Designing a small binder for a DUF6933 protein

A tryptophan sits on one helix of the target, a DUF6933 domain-containing protein from Thermodesulfobacteriota, with an arginine next door and a phenylalanine nearby. A 66-residue minibinder was placed against this surface and mutated, each new design being built on the best so far, the template. Every structure and outcome here is an unverified prediction from a structural model, with nothing measured.

Target sequence: MHFHLSGNAASDLKIVRFEDFSGSADAFRQHWYVHRVTMQRRKHVIVMEESTRYALLFCRVTQPFFKNFPEFFADTLWRHIVSLCAVPTARFGSIQAMTTDMCSENIYHKGLNRSVQAHIRDSFLTLECYLLHEPPINLARQEDVFQMNIRINETPRTRYGEKNYIWSLREFQRLWCEHLGVAAVRG

Starting binder: MSFFSASKEEIEELIREANEEEFTPEEEAFIEEYAEKLVEITGISYDSARAQAVENLKILRAEEAR

Co-folded model of the target and the binder:
Amino acid sequence: MHFHLSGNAASDLKIVRFEDFSGSADAFRQHWYVHRVTMQRRKHVIVMEESTRYALLFCRVTQPFFKNFPEFFADTLWRHIVSLCAVPTARFGSIQAMTTDMCSENIYHKGLNRSVQAHIRDSFLTLECYLLHEPPINLARQEDVFQMNIRINETPRTRYGEKNYIWSLREFQRLWCEHLGVAAVRG
Amino acid sequence: MSFFSASKEEIEELIREANEEEFTPEEEAFIEEYAEKLVEITGISYDSARAQAVENLKILRAEEAR
């Protein structure tokens, strides 16, 4: 997997050496942007995929998360895939193994895509807004984090000068359902 | 409409509809297993997971009919 790190994310992950992006056409390796903020004295991480702008949300993270980041990322990714695609339960184990394998060898880059960075910043602002205005949301509860993560990806996104919205949740469903040869959940 | 993208009111309607529909014993076994997996994966309530499992059963049946 390719991970593009913010300064705060690189610090917490203890990554000090970065590869230049070569545009390698490795089969189905994605590019994810990793950002960390502090809200209410807790660290939170958003990891956003470059093409779909789909975000994975990790709340109240501590040193064990950063030490084992690829494993936590892979475990969260497969859970989102099987939740949004109509996949038979018999395939769940193979999809979990697939995301684990995709994250077995990782390349770290400096995060330089300002458009992705802006969408991550907007996603953190959305999270903060929900925390202030929609009680009771408890980021220590797995269900609340998962539901908040889905809501963040339902927010339409725009790029400068474009009138068409990016619907991150639907782009993620389309990408993964096509890759897996299954139907998306209808919306 | 996917359960994960729906409003609170839409979710409550989907749960009610799923609870009122009748299924064969084979279909009920599928729905129960699927719902238990969704609870494990996402942490959502069983009622919500069951409603989504019903929708996924219908999707999978439609795919098989093609």

At the start, the binder's second helix laid Tyr34, Lys37 and Ile41 against target Phe92, with Ile41 also reaching Trp78 and Arg79. The binder's N-terminal loop tucked Phe4 against target Phe146 and Ile150, and its third helix rested on the target loop around Ala86.

Our model estimated that changing methionine 1 to tryptophan boosted binding. Met1 had shared a backbone hydrogen bond with target Arg186, whereas Trp1 packed against that residue, a pairing that suits a flat aromatic ring. Binder Ser2 and Ser5 also gained hydrogen bonds to target Glu154. This became the template.

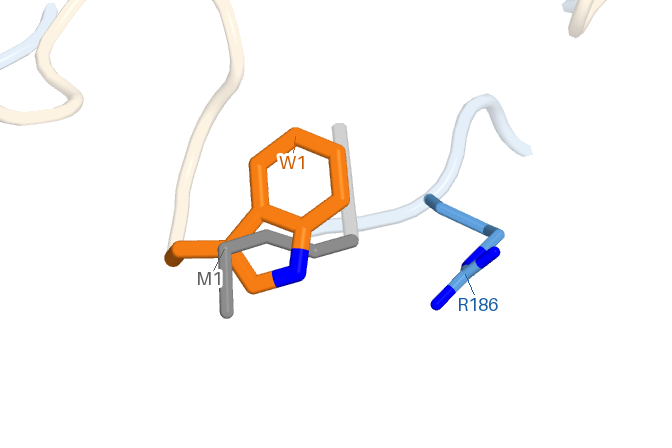
Methionine 1 to tryptophan beside target Arg186, with the old binder overlaid on the new pose, the old side chain gray, the new one orange and target residues blue. In every panel, a dashed line is a polar contact in that particular model; the discussion ignores those that don't recur across predictions.

Combining glutamate 33 to glutamine, glutamate 40 to glycine and isoleucine 41 to glutamate was predicted to destabilize the complex severely. No reliable pose emerged. Ile41 had nestled among target Trp78, Arg79, Val82 and Phe92, largely greasy surroundings for a charge, and glycine tends to loosen helices. Either could have contributed.

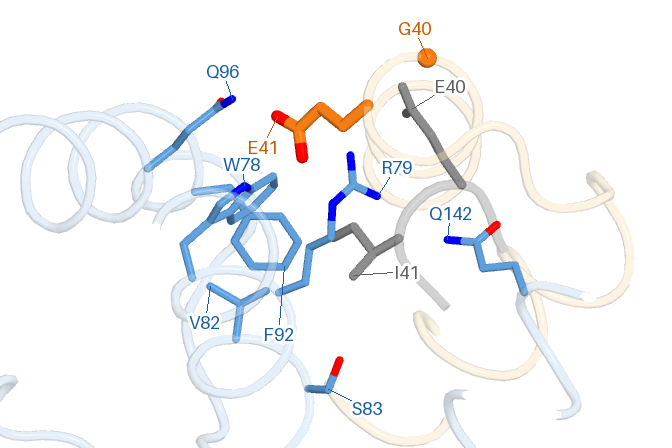
Isoleucine 41 to glutamate and glutamate 40 to glycine, overlaid on the earlier pose near target Trp78, Arg79 and Phe92.

With serine 48 to lysine and leucine 60 to isoleucine, predicted binding improved. Ser48 had no lasting target contact, but the longer, positive Lys48 formed a salt bridge with target Glu143. Ile60 kept the contact with target Pro88 and added Ala86. Both plausibly helped, and both joined the template, although binder Phe4 lost touch with target Leu84.

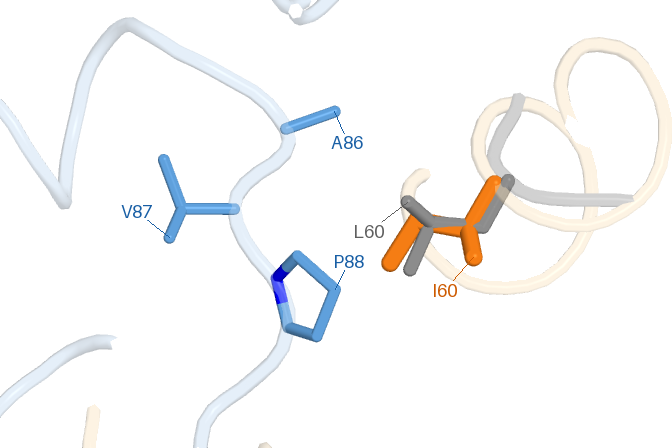
Leucine 60 to isoleucine beside target Ala86, Val87 and Pro88.

Carrying isoleucine 41 to valine and isoleucine 59 to lysine, the binder was modelled to attach less firmly. Val41 kept the same partners, though a smaller side chain may fill the space less well. Lys59 stayed on target Ala86, added Ala183 and hydrogen-bonded to the Ala184 backbone, while binder Glu63 lost Ala183. The pair was dropped.

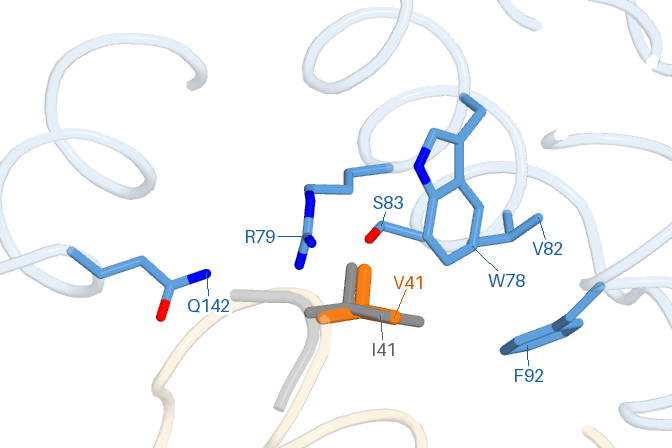
Isoleucine 41 to valine among target Trp78, Arg79, Val82 and Phe92.

Reverting tryptophan 1 to methionine, together with phenylalanine 3 to isoleucine, was expected to improve binding. Met1 only grazed target Arg186 and Gly187, Ile3 lost the faint contact Phe3 had with Arg186, and binder Ser2 packed there instead. The contacts do not readily explain the gain, but the tryptophan was evidently dispensable in this setting. This design became the template.

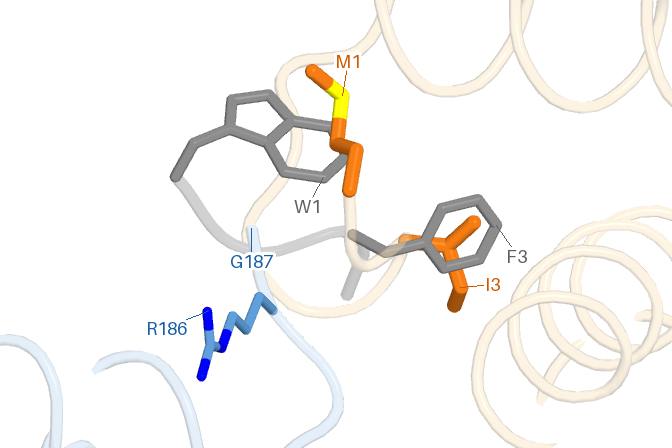
Tryptophan 1 to methionine and phenylalanine 3 to isoleucine near target Arg186 and Gly187, with the old binder overlaid on the new pose.

The model estimated that glutamate 40 to glutamine with asparagine 56 to tryptophan sharply diminished binding. Asn56 had only brushed target Ala86 and Val185, while Trp56 packed on both and on Cys85. However, the backbone at binder positions 40 and 41 lost its hydrogen bonds to target Arg79, and binder Ser5 lost its bond to Glu154. The bulky ring may have nudged the binder out of place.

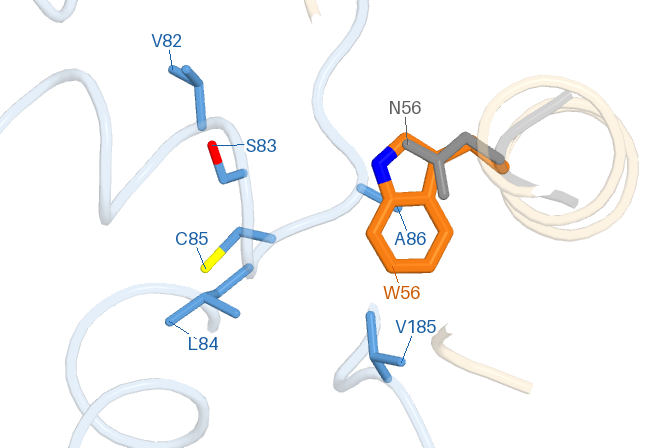
Asparagine 56 to tryptophan beside target Cys85, Ala86 and Val185.

The computed outcome of isoleucine 41 to aspartate with asparagine 56 to leucine was a greatly destabilized complex. The model found no convincing placement. Again an acid had replaced the hydrocarbon lying against target Trp78 and Phe92, where shedding water would be costly, although Leu56 could share the blame.

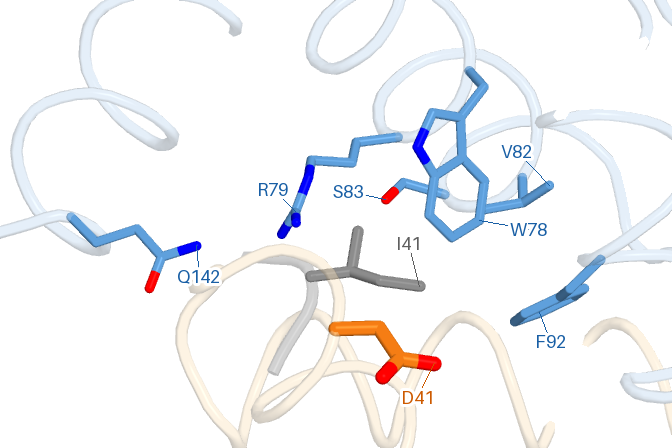
Isoleucine 41 to aspartate, overlaid on the earlier pose near target Trp78, Arg79 and Phe92.

If serine 2 to glutamate, isoleucine 41 to asparagine and isoleucine 44 to lysine were made, binding would probably be badly compromised. The modelled binder shifted. Asn41 hydrogen-bonded to target Arg79 and still touched Trp78, but left Phe92. Lys44 moved from target Glu143 to Ser83 and Gly187, Glu2 let go of Arg186, and binder Phe4 came away from Ser83, Phe146 and Ile150. The new polar contacts apparently could not replace the lost packing.

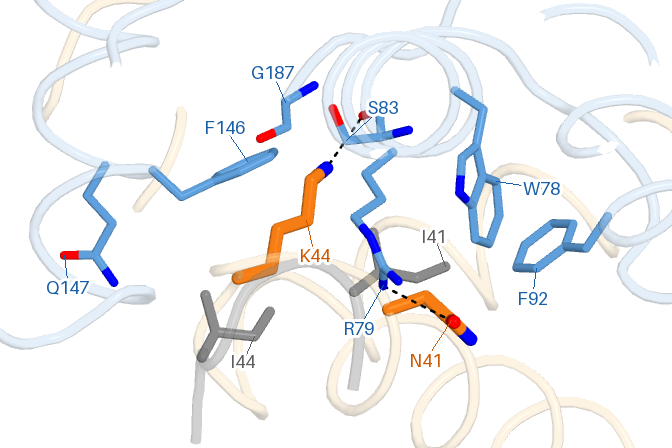
Isoleucine 41 to asparagine and isoleucine 44 to lysine, with target Trp78, Arg79, Ser83 and Gly187.

With glycine 43 to asparagine and isoleucine 44 to valine, the binder was predicted to hold less firmly. Gly43 had hardly touched the target, whereas Asn43 hydrogen-bonded to its Gln142, and Val44 still packed on Glu143. But the backbone of binder Glu40 and Ile41 lost its bonds to that same glutamine, which looked like a poor trade.

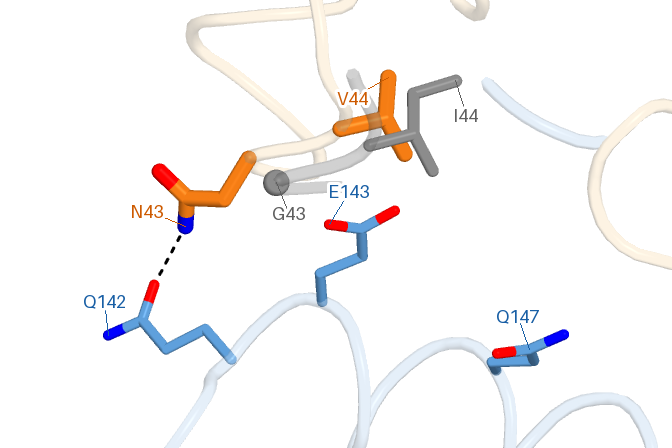
Glycine 43 to asparagine and isoleucine 44 to valine beside target Gln142 and Glu143.

Together, glutamate 33 to asparagine, threonine 42 to leucine and isoleucine 59 to leucine were expected to leave binding about as it was. Position 33 still just skimmed target Thr89. Leu42 extended its packing from target Phe146 to Arg79 and Ser83, and Leu59 added Ala183. Meanwhile, binder Glu40 lost its backbone bonds to target Arg79 and Gln142, perhaps cancelling the gains. The template stayed.

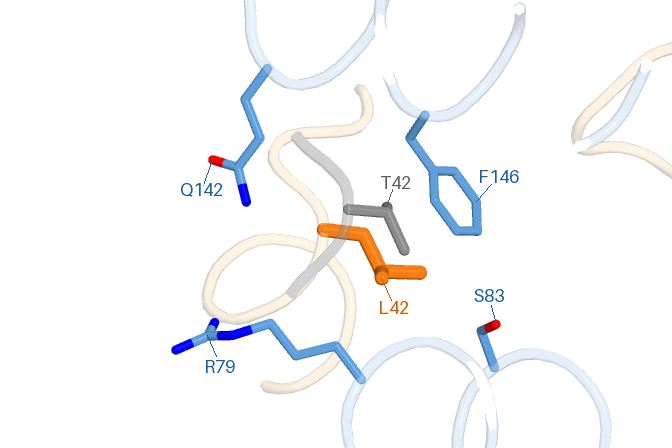
Threonine 42 to leucine among target Arg79, Ser83 and Phe146.

Our model estimated that lysine 37 to leucine with threonine 42 to histidine greatly diminished binding. It could not settle on a pose. Lys37 had lain along target Thr89 and Phe92, and Thr42 against Phe146. A rigid, polar histidine ring might fit poorly there, but the two mutations were not separated.

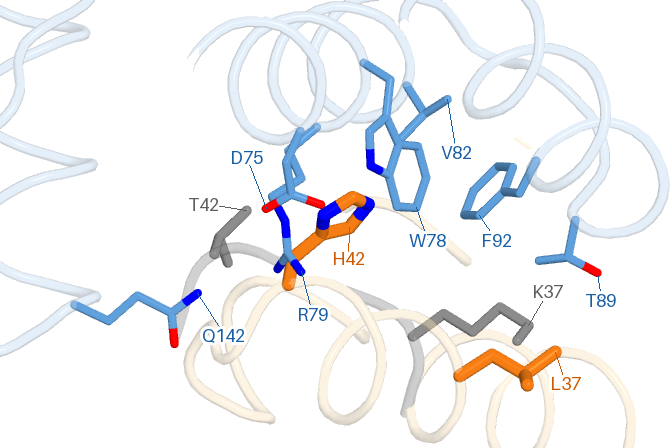
Threonine 42 to histidine and lysine 37 to leucine, overlaid on the earlier pose near target Arg79, Thr89 and Phe92.

The trio of phenylalanine 4 to tyrosine, serine 5 to glutamine and tyrosine 34 to methionine was predicted to stabilize the complex. Tyr4 preserved the packing on target Ser83, Phe146 and Ile150, and its backbone gained a hydrogen bond to Gln147. The longer Gln5 kept the bond to target Glu154 while reaching Leu169 and the Gly187 backbone. Met34 gave up target Val87 and Phe92 but lay on Pro88 and Thr89, and binder Glu33 now hydrogen-bonded to Thr89. All three entered the template, with no way to divide the credit.

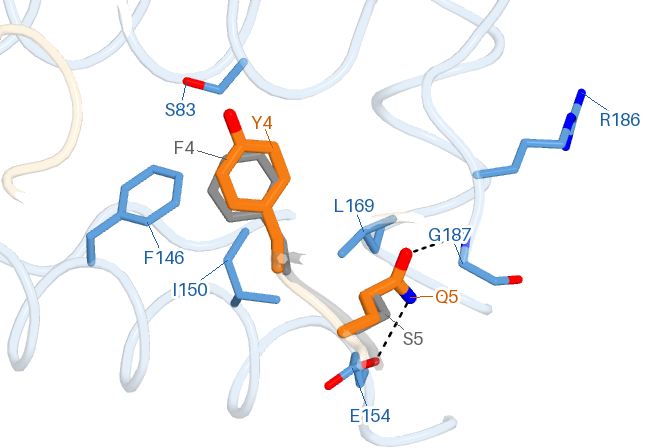
Phenylalanine 4 to tyrosine and serine 5 to glutamine, with target Phe146, Ile150, Glu154 and Leu169.

Glutamate 40 to aspartate with isoleucine 59 to leucine would probably compromise binding. Asp40 kept the backbone bonds to target Arg79 and Gln142, and Leu59 stayed on Ala86, so the contacts offered no clear reason. Aspartate's weaker preference for helices is one possibility.

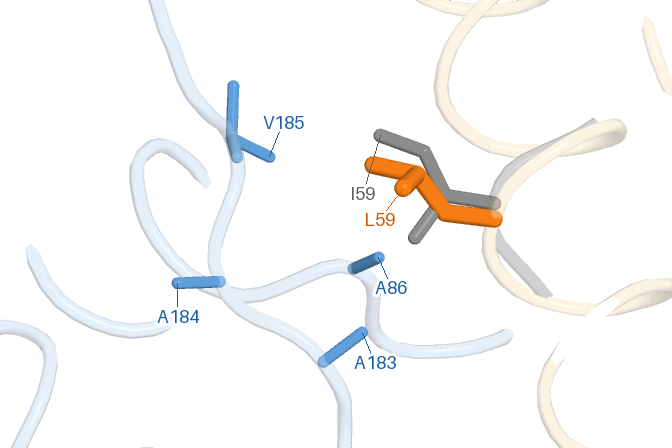
Isoleucine 59 to leucine near target Ala86 and Ala183.

Carrying only glutamate 40 to methionine, the binder was computed to attach less firmly. The backbone bonds to target Arg79 and Gln142 survived, leaving the drop unexplained by contacts. A negative charge near that arginine may help, although aspartate had not sufficed alongside Leu59.

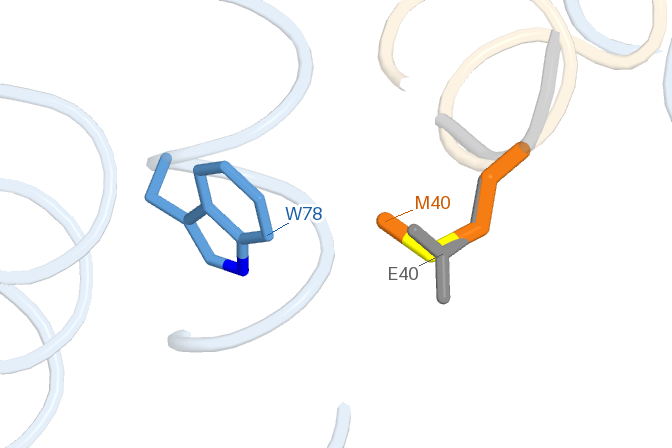
Glutamate 40 to methionine near target Trp78.

Lysine 37 to leucine, isoleucine 41 to tyrosine and glutamine 52 to isoleucine were together expected to weaken binding. Leu37 kept target Phe92 and added Trp78 and Val82, suggesting that leucine here need not prevent a pose. Tyr41, perhaps too large for the isoleucine's spot, left target Trp78 and Phe92 for Thr76, His80 and Phe146, and lost its backbone bond to Arg79. Ile52 made no lasting contact, and binder Gln5 lost its bond to target Glu154. The template was kept.

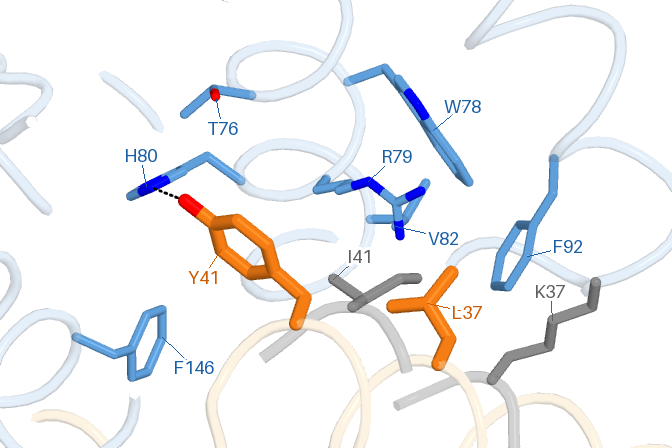
Isoleucine 41 to tyrosine and lysine 37 to leucine, with target Trp78, Arg79, His80 and Phe92.

The best design overall was the one that introduced Tyr4, Gln5 and Met34, having inherited Ile3, Lys48 and Ile60. Its interface was confidently modelled, and its predicted binding was far better than at the start.

Final binder: MSIYQASKEEIEELIREANEEEFTPEEEAFIEEMAEKLVEITGISYDKARAQAVENLKIIRAEEAR

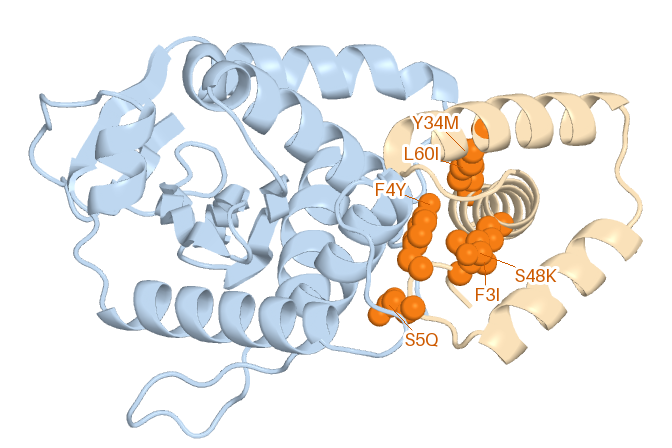
The final complex, with the target pale blue, the binder pale orange and side chains that differ from the start as orange spheres.

For this target, the predictions favor a medium-sized hydrophobic residue at binder position 41, against target Trp78, Arg79 and Phe92. Every design that replaced this isoleucine fared worse, those with acidic or amide side chains most of all, though other mutations always came along. They also favor keeping Glu40, with the backbone at 40 and 41 hydrogen-bonded to target Arg79 and Gln142.

Around that center, the favored binder had an aromatic ring at 4 for target Phe146 and Ile150, a long polar side chain at 5 for Glu154, and a positive charge at 48 for Glu143. Nonpolar side chains at 34, 59 and 60 covered the target stretch from Ala86 to Thr89. The predictions argue against polar or charged residues at 41 and, more tentatively, bulky rings at 41, 42 or 56. Extra contacts tended not to pay when they came at the cost of the central backbone hydrogen bonds.